Side-chain choices in a minibinder against a DUF3888 protein

The target was a DUF3888 domain-containing protein from Bacillales, possibly a single domain of it, and the binder was a helical miniprotein of 90 residues.

Target sequence: MKRIIIVFVGLLLVGWNGVPENELLEETLYARYHTYLDQKYSDFILCPRIRVERIKGDTRRHVAFASALNYGSHHGEIPYNRIHFTLTDTPEKGVVINKVTVEKGISEKESIIQCRKKN

Starting binder: SKALKAAFEIMNILKTQPIDPKAVKEMNKNLKLYLKYSKKEGFSRAQIRFFILGLGKKLEKKAKKEPPKLTEKQIKGTEKFMKILKKALQ

Co-folded model of the target and the binder:
Amino acid sequence: MKRIIIVFVGLLLVGWNGVPENELLEETLYARYHTYLDQKYSDFILCPRIRVERIKGDTRRHVAFASALNYGSHHGEIPYNRIHFTLTDTPEKGVVINKVTVEKGISEKESIIQCRKKN
Amino acid sequence: SKALKAAFEIMNILKTQPIDPKAVKEMNKNLKLYLKYSKKEGFSRAQIRFFILGLGKKLEKKAKKEPPKLTEKQIKGTEKFMKILKKALQ
């Protein structure tokens, strides 16, 4: 199974030739913050969005705003929830989750829009 | 959304079922649907990639806790399915 699962995922990825620069940024943000969020909020893999801003113009200090669709209603029913996270990312403390809020009552149409747009 | 419905079904299977032939078959069916409809519904390439990578990580974690119950013949069937999915991603 480990070999089958790895082959399954690996083959899906082979078809992706050349990645636009804005997609590379999105992938980099996902790679950095996903682990911190996934450890605590296991549903973060559905239509995640992450953007960052500098704290007071400092290139080393960022506030990250992350969100994802939440199947964690656990009933699979519409409307969906979207979990929002505010993180700080600094050299001294690393990534810290400061705030988590749940946006309820999101229509299916509105949820899909978040799957289409890039940060 | 047919794409989101398929994605949620895969996640539900992972939460509620062992990794056996039935679960793999249903997950593969829904993954085909996800890939087809995510493209039709305008999901970005990054978003599709995030789901596939995240799914792979969750499957690997589950497989470490619960050894999959699959035969070698079922492994070969999965390889055929992967060829179909590679075409769909292009």

The site combined hydrophobic patches, around target I45, L46 and P48 and near the N terminus, with acidic residues such as E23, E27 and D38. Helix 3 of the binder lay across it, while the preceding loop met the backbone of target C115. All structures and binding outcomes here were computed, not measured. Mutations always name binder residues, and each mutant was built on and compared with the reference, the best design up to that point.

1. S1->L was predicted to impair binding severely. Binder S1 had rested against target E108 and I112, with a backbone hydrogen bond to E108. The mutant could not be placed reliably on the target, perhaps because a larger, nonpolar side chain fitted poorly beside the glutamate.

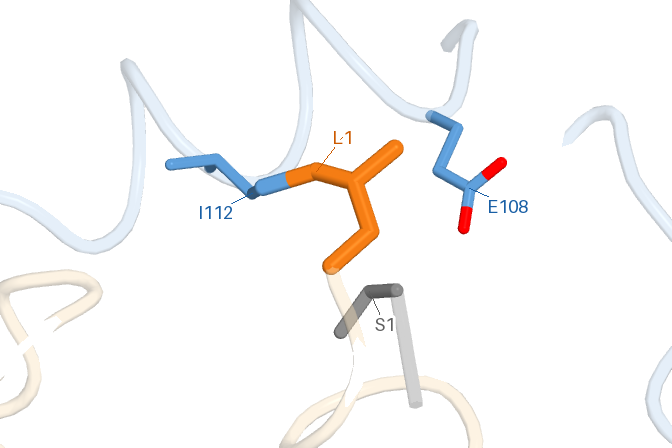
S1->L is shown with the old side chain in gray, the new one in orange, and target E108 and I112 in blue. Each close-up shows one of several predicted models, with close polar atoms joined by dashes; the text counts only contacts that most of the models share.

2. S44->K/F51->I/M82->I was a much poorer predicted binder, with no dependable binding mode. Binder S44 had paired its backbone with target C115, binder F51 had covered target I45 and L46, and binder M82 had met target F8 and L11. Branched isoleucines may have filled those hydrophobic patches badly, but no mutation was tested alone.

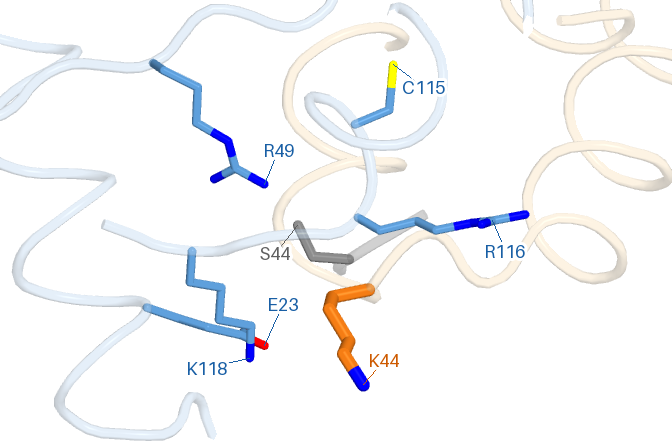
S44->K is overlaid on the reference pose near target C115, R116 and K118.

3. S44->T/F50->M was expected to enhance affinity greatly and became the reference. Binder T44 kept the backbone bond to target C115 and added contacts with R116 and K118. Binder M50 retained the phenylalanine's target partners, E26, E27, Y30 and P48, and gained a backbone hydrogen bond to Y30. Binder R49 also gained a salt bridge to target E23. Flexible methionine may have let the helix settle more closely, although either mutation could have supplied the gain.

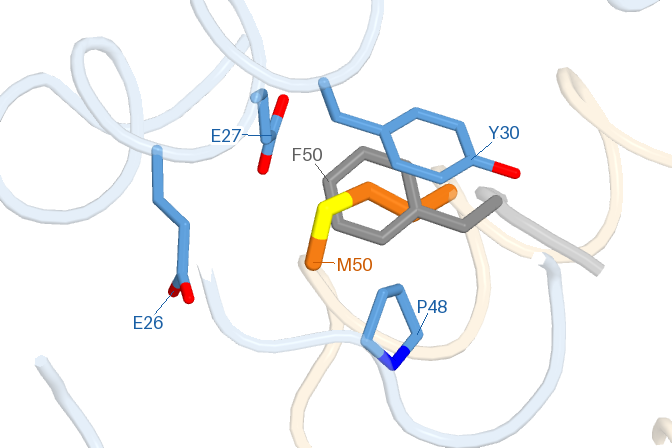
F50->M is shown among target E26, E27, Y30 and P48.

4. M11->R/Q47->M/M50->N was predicted to destabilize the complex sharply, leaving its geometry uncertain. Binder M11 had touched target I45, and binder Q47 had hydrogen-bonded to the backbone of target P48. Methionine cannot donate that bond, and asparagine at binder position 50 offered little nonpolar surface for target Y30 and P48. Either loss could have mattered.

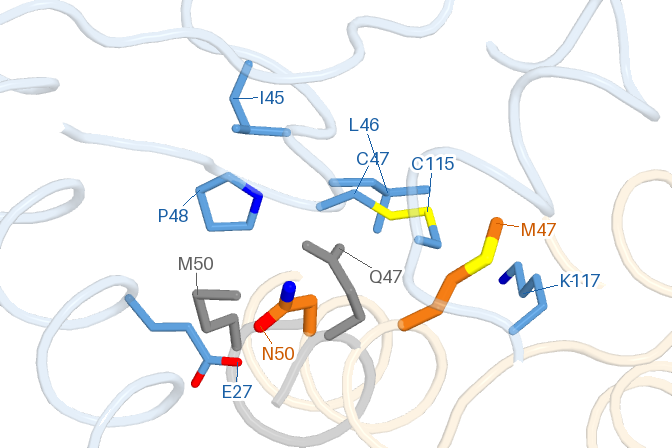
Q47->M/M50->N appears with target E27, C47, P48 and C115.

5. R49->L/E60->Y was a poorer predicted binder. Binder R49 had formed salt bridges with target E23 and E27 while lying against W16 and V19. In a shifted pose, leucine kept only the W16 contact. Binder position 60 had no steady partner before or after, so the lost charge pairing seemed the likelier cause.

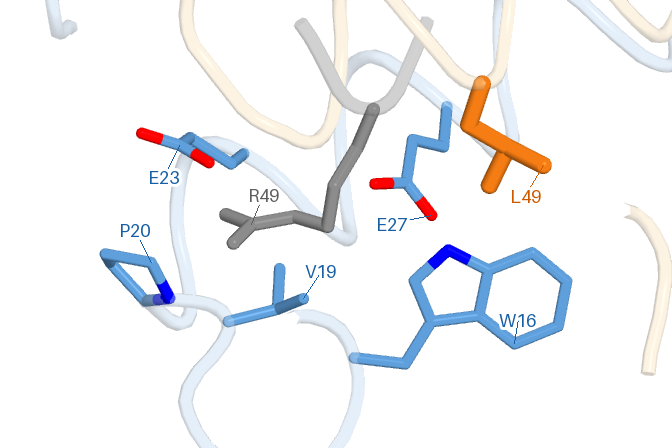
R49->L is shown beside target W16, V19, E23 and E27.

6. M11->G left predicted affinity about unchanged and was not carried forward. Packing against target I45 gave way to a glancing contact with F44, the pose moved, and binder T44 lost target K118. The methionine was apparently dispensable despite its place at the interface.

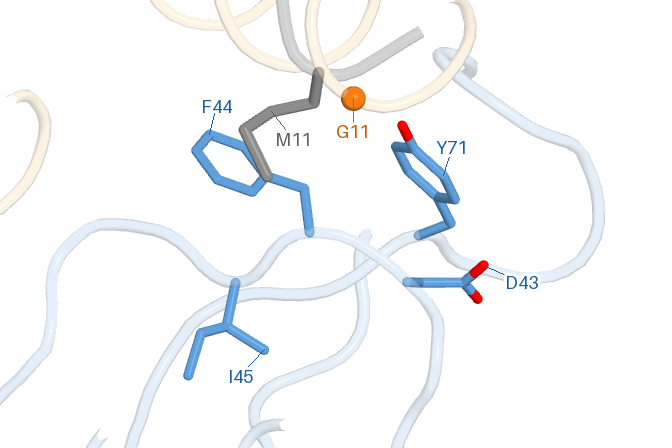
M11->G is drawn with target D43, F44, I45 and Y71.

7. F8->M/R49->H was expected to reduce affinity substantially, and no reliable pose emerged. The ring of binder F8 had contacted target L46, N70, Y71 and Y80. Histidine, short and mostly neutral, probably could not replace the salt bridges of binder R49, consistent with mutant 5, though the two mutations were not separated.

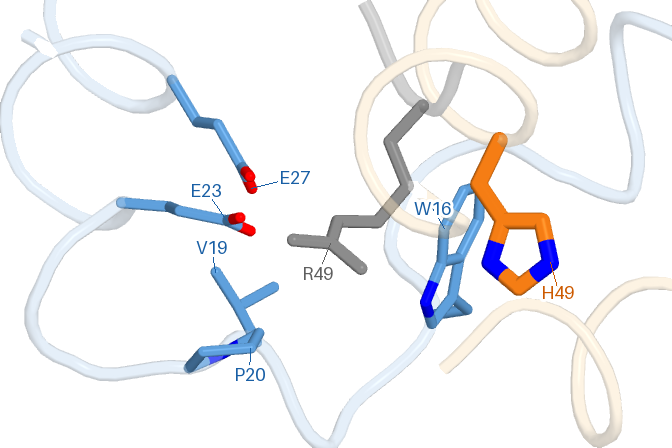
R49->H is superimposed on the reference pose beside target W16, E23 and E27.

8. F43->K/Q47->Y/G56->T was predicted to impair binding heavily. Binder F43 and Q47 had both leaned on target C115, while binder G56 had only grazed target L11. The mutant's placement was uncertain. A new charge near the target's basic C terminus, or a bulky ring replacing the hydrogen-bonding glutamine, might explain the result.

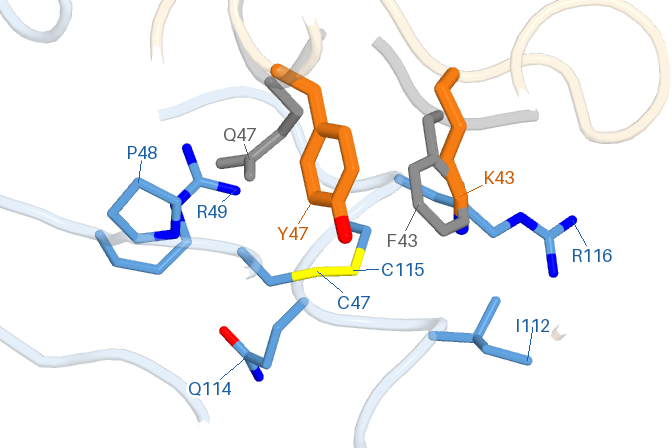
F43->K/Q47->Y is laid onto the reference pose near target C47, P48 and C115.

9. A7->L/K83->L gave a far poorer predicted binder. Binder L7 packed against target L46, which alanine had scarcely reached, and binder position 83 remained without a steady contact. However, binder L4 lost target L69 and Y80, and binder T44 lost target K118. The extra bulk may have bought one contact by displacing others.

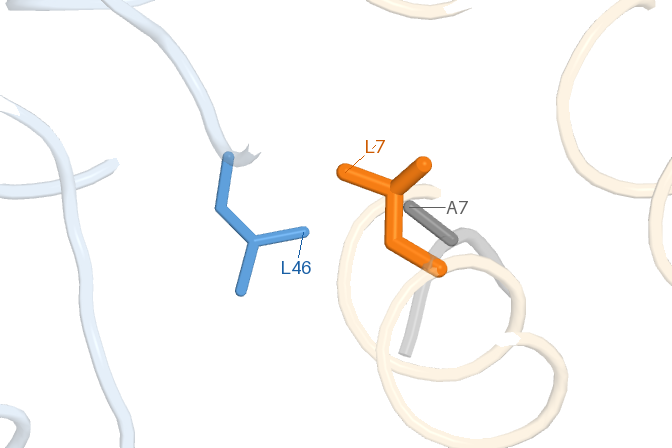
A7->L is shown next to target L46.

10. K57->R/K58->L was predicted to destabilize the complex greatly, with no trustworthy pose remaining. Binder K57 had lain against target H34, and binder K58 had combined packing on target I45 with a salt bridge to D38. Leucine could offer packing but no charge, a plausible cost, although the arginine may also have contributed.

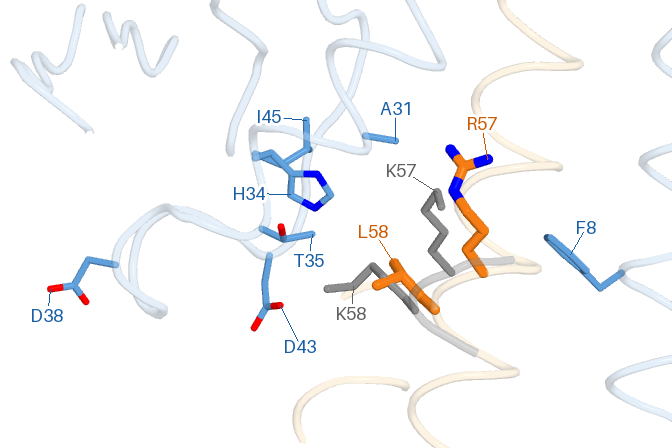
K57->R/K58->L appears with target H34, D38, D43 and I45.

11. K15->F/K58->R/Q90->L was expected to reduce affinity steeply and could not be positioned with confidence. Binder K15 had formed a salt bridge with target D43, which phenylalanine cannot do, whereas binder Q90 had merely brushed target N17. Keeping a positive charge at binder position 58 was not enough to preserve the predicted interface.

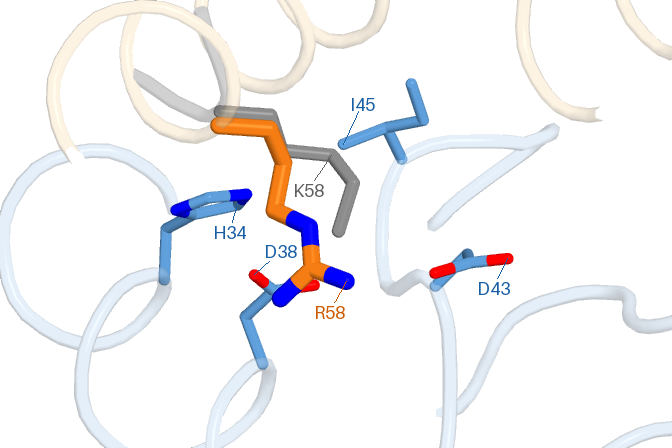
K58->R is overlaid on the reference pose near target D38, D43 and I45.

12. P67->E was predicted to improve binding and joined the reference. The proline, at the end of binder helix 3, had made no steady contact, and glutamate lightly touched target M1, K2 and R3. As the pose shifted, binder L4 and F43 gained target I112, and binder K57 hydrogen-bonded to the backbone of target A31. In exchange, binder S1 lost target I112, and binder R49 lost target V19 and E23. Attraction to the basic N terminus or a freer backbone could have helped.

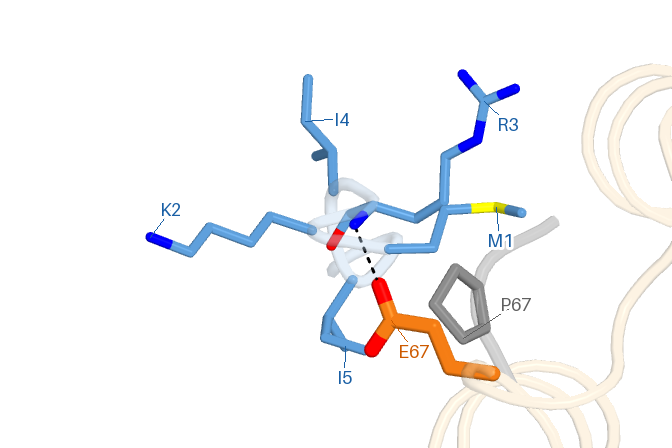
P67->E is shown with target M1, K2, R3, I4 and I5.

13. F8->N/T44->I was a much poorer predicted binder, lacking a well-defined pose. Binder F8 had spread across a target patch including L46, Y71, H75 and Y80, while binder T44 had engaged target C115, R116 and K118. Together with mutant 2, this suggested that binder position 44 might prefer a small hydroxyl side chain, though the lost ring was another possible cause.

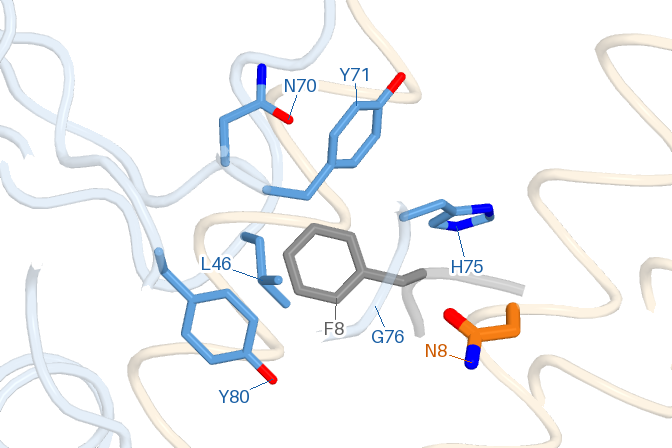
F8->N is superimposed on the reference pose among target L46, Y71, H75 and Y80.

14. G54->I/K61->T was predicted to impair binding severely. Binder I54 pressed against target Y30 and I45, which glycine had hardly touched, and binder T61 gave up the lysine's faint contacts with target D38 and Q39. Packing changed elsewhere too, with target E27 exchanging binder A46 for L53. Isoleucine may have crowded a closely fitting part of the helix.

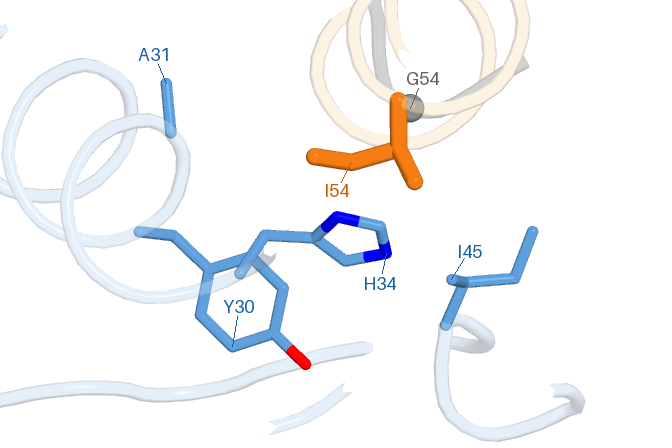
G54->I is drawn beside target Y30, A31, H34 and I45.

15. E9->D/F43->Y/L70->V was expected to reduce affinity greatly. Binder Y43 kept target C115 but lost I112, binder V70 lost a slight touch on target M1, and binder position 9 still had no steady partner. The pose shifted, also costing contacts with target L12 and K118. These modest changes did not clearly explain so large a drop.

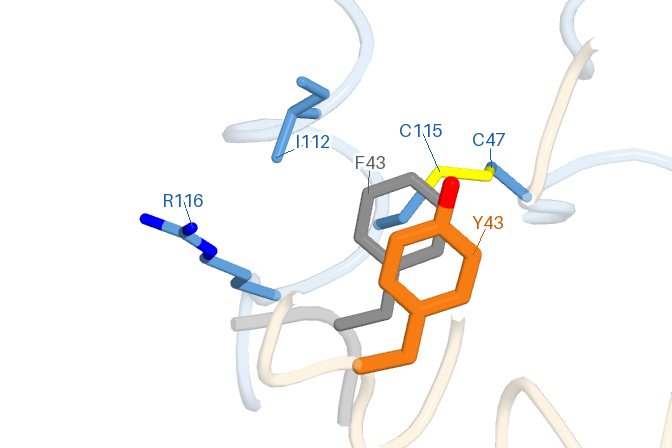
F43->Y is shown with target C47, I112, C115 and R116.

16. F8->N/G56->A/K61->R was predicted to stabilize the complex and became the reference. Binder R61 formed a salt bridge with target D38, which lysine had only skimmed, and binder A56 lightly met target V9 and L12. Binder E67 gained packing and a hydrogen bond to the backbone of target I4. Binder N8 surrendered most of the ring's contacts, so the ring was dispensable here, pointing toward T44->I as the trouble in mutant 13. The salt bridge was a plausible source of the gain, but no mutant isolated it.

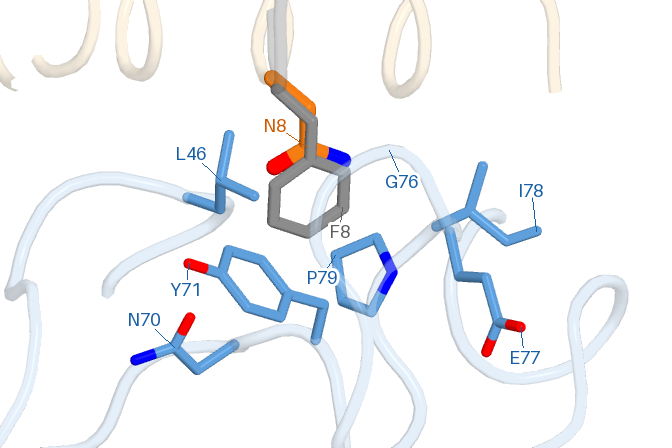
F8->N appears near target L46, N70, Y71 and G76.

Mutant 16 was the best design overall and a far better predicted binder than the start, carrying F8->N/S44->T/F50->M/G56->A/K61->R/P67->E.

Final binder: SKALKAANEIMNILKTQPIDPKAVKEMNKNLKLYLKYSKKEGFTRAQIRMFILGLAKKLERKAKKEEPKLTEKQIKGTEKFMKILKKALQ

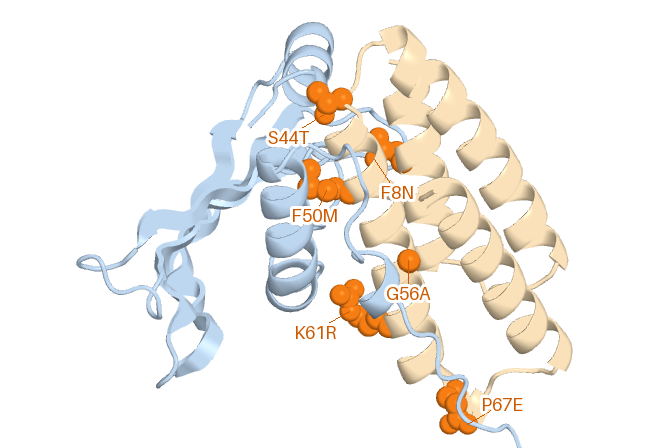
The final complex is shown with the target in pale blue, the binder in pale orange, and side chains differing from the start as orange spheres.

The predictions favored an interface carried by binder helix 3 and the loop before it. On the binder, that meant hydrophobic F43, M50 and F51, a small hydroxyl residue at 44 with its backbone paired to target C115, and a hydrogen-bond donor at 47 facing target P48. They also favored long, positive side chains at binder positions 49, 58 and 61, opposite target E27, D38 and D43, and glutamate over proline at binder position 67, near the target's basic N terminus. Large side chains at binder positions 8 and 11 appeared optional. The predictions argued against leucine at binder position 1, extra bulk at 7, 44 or 54, and removal of the salt bridges, although most of these preferences were inferred from mutations made in combination.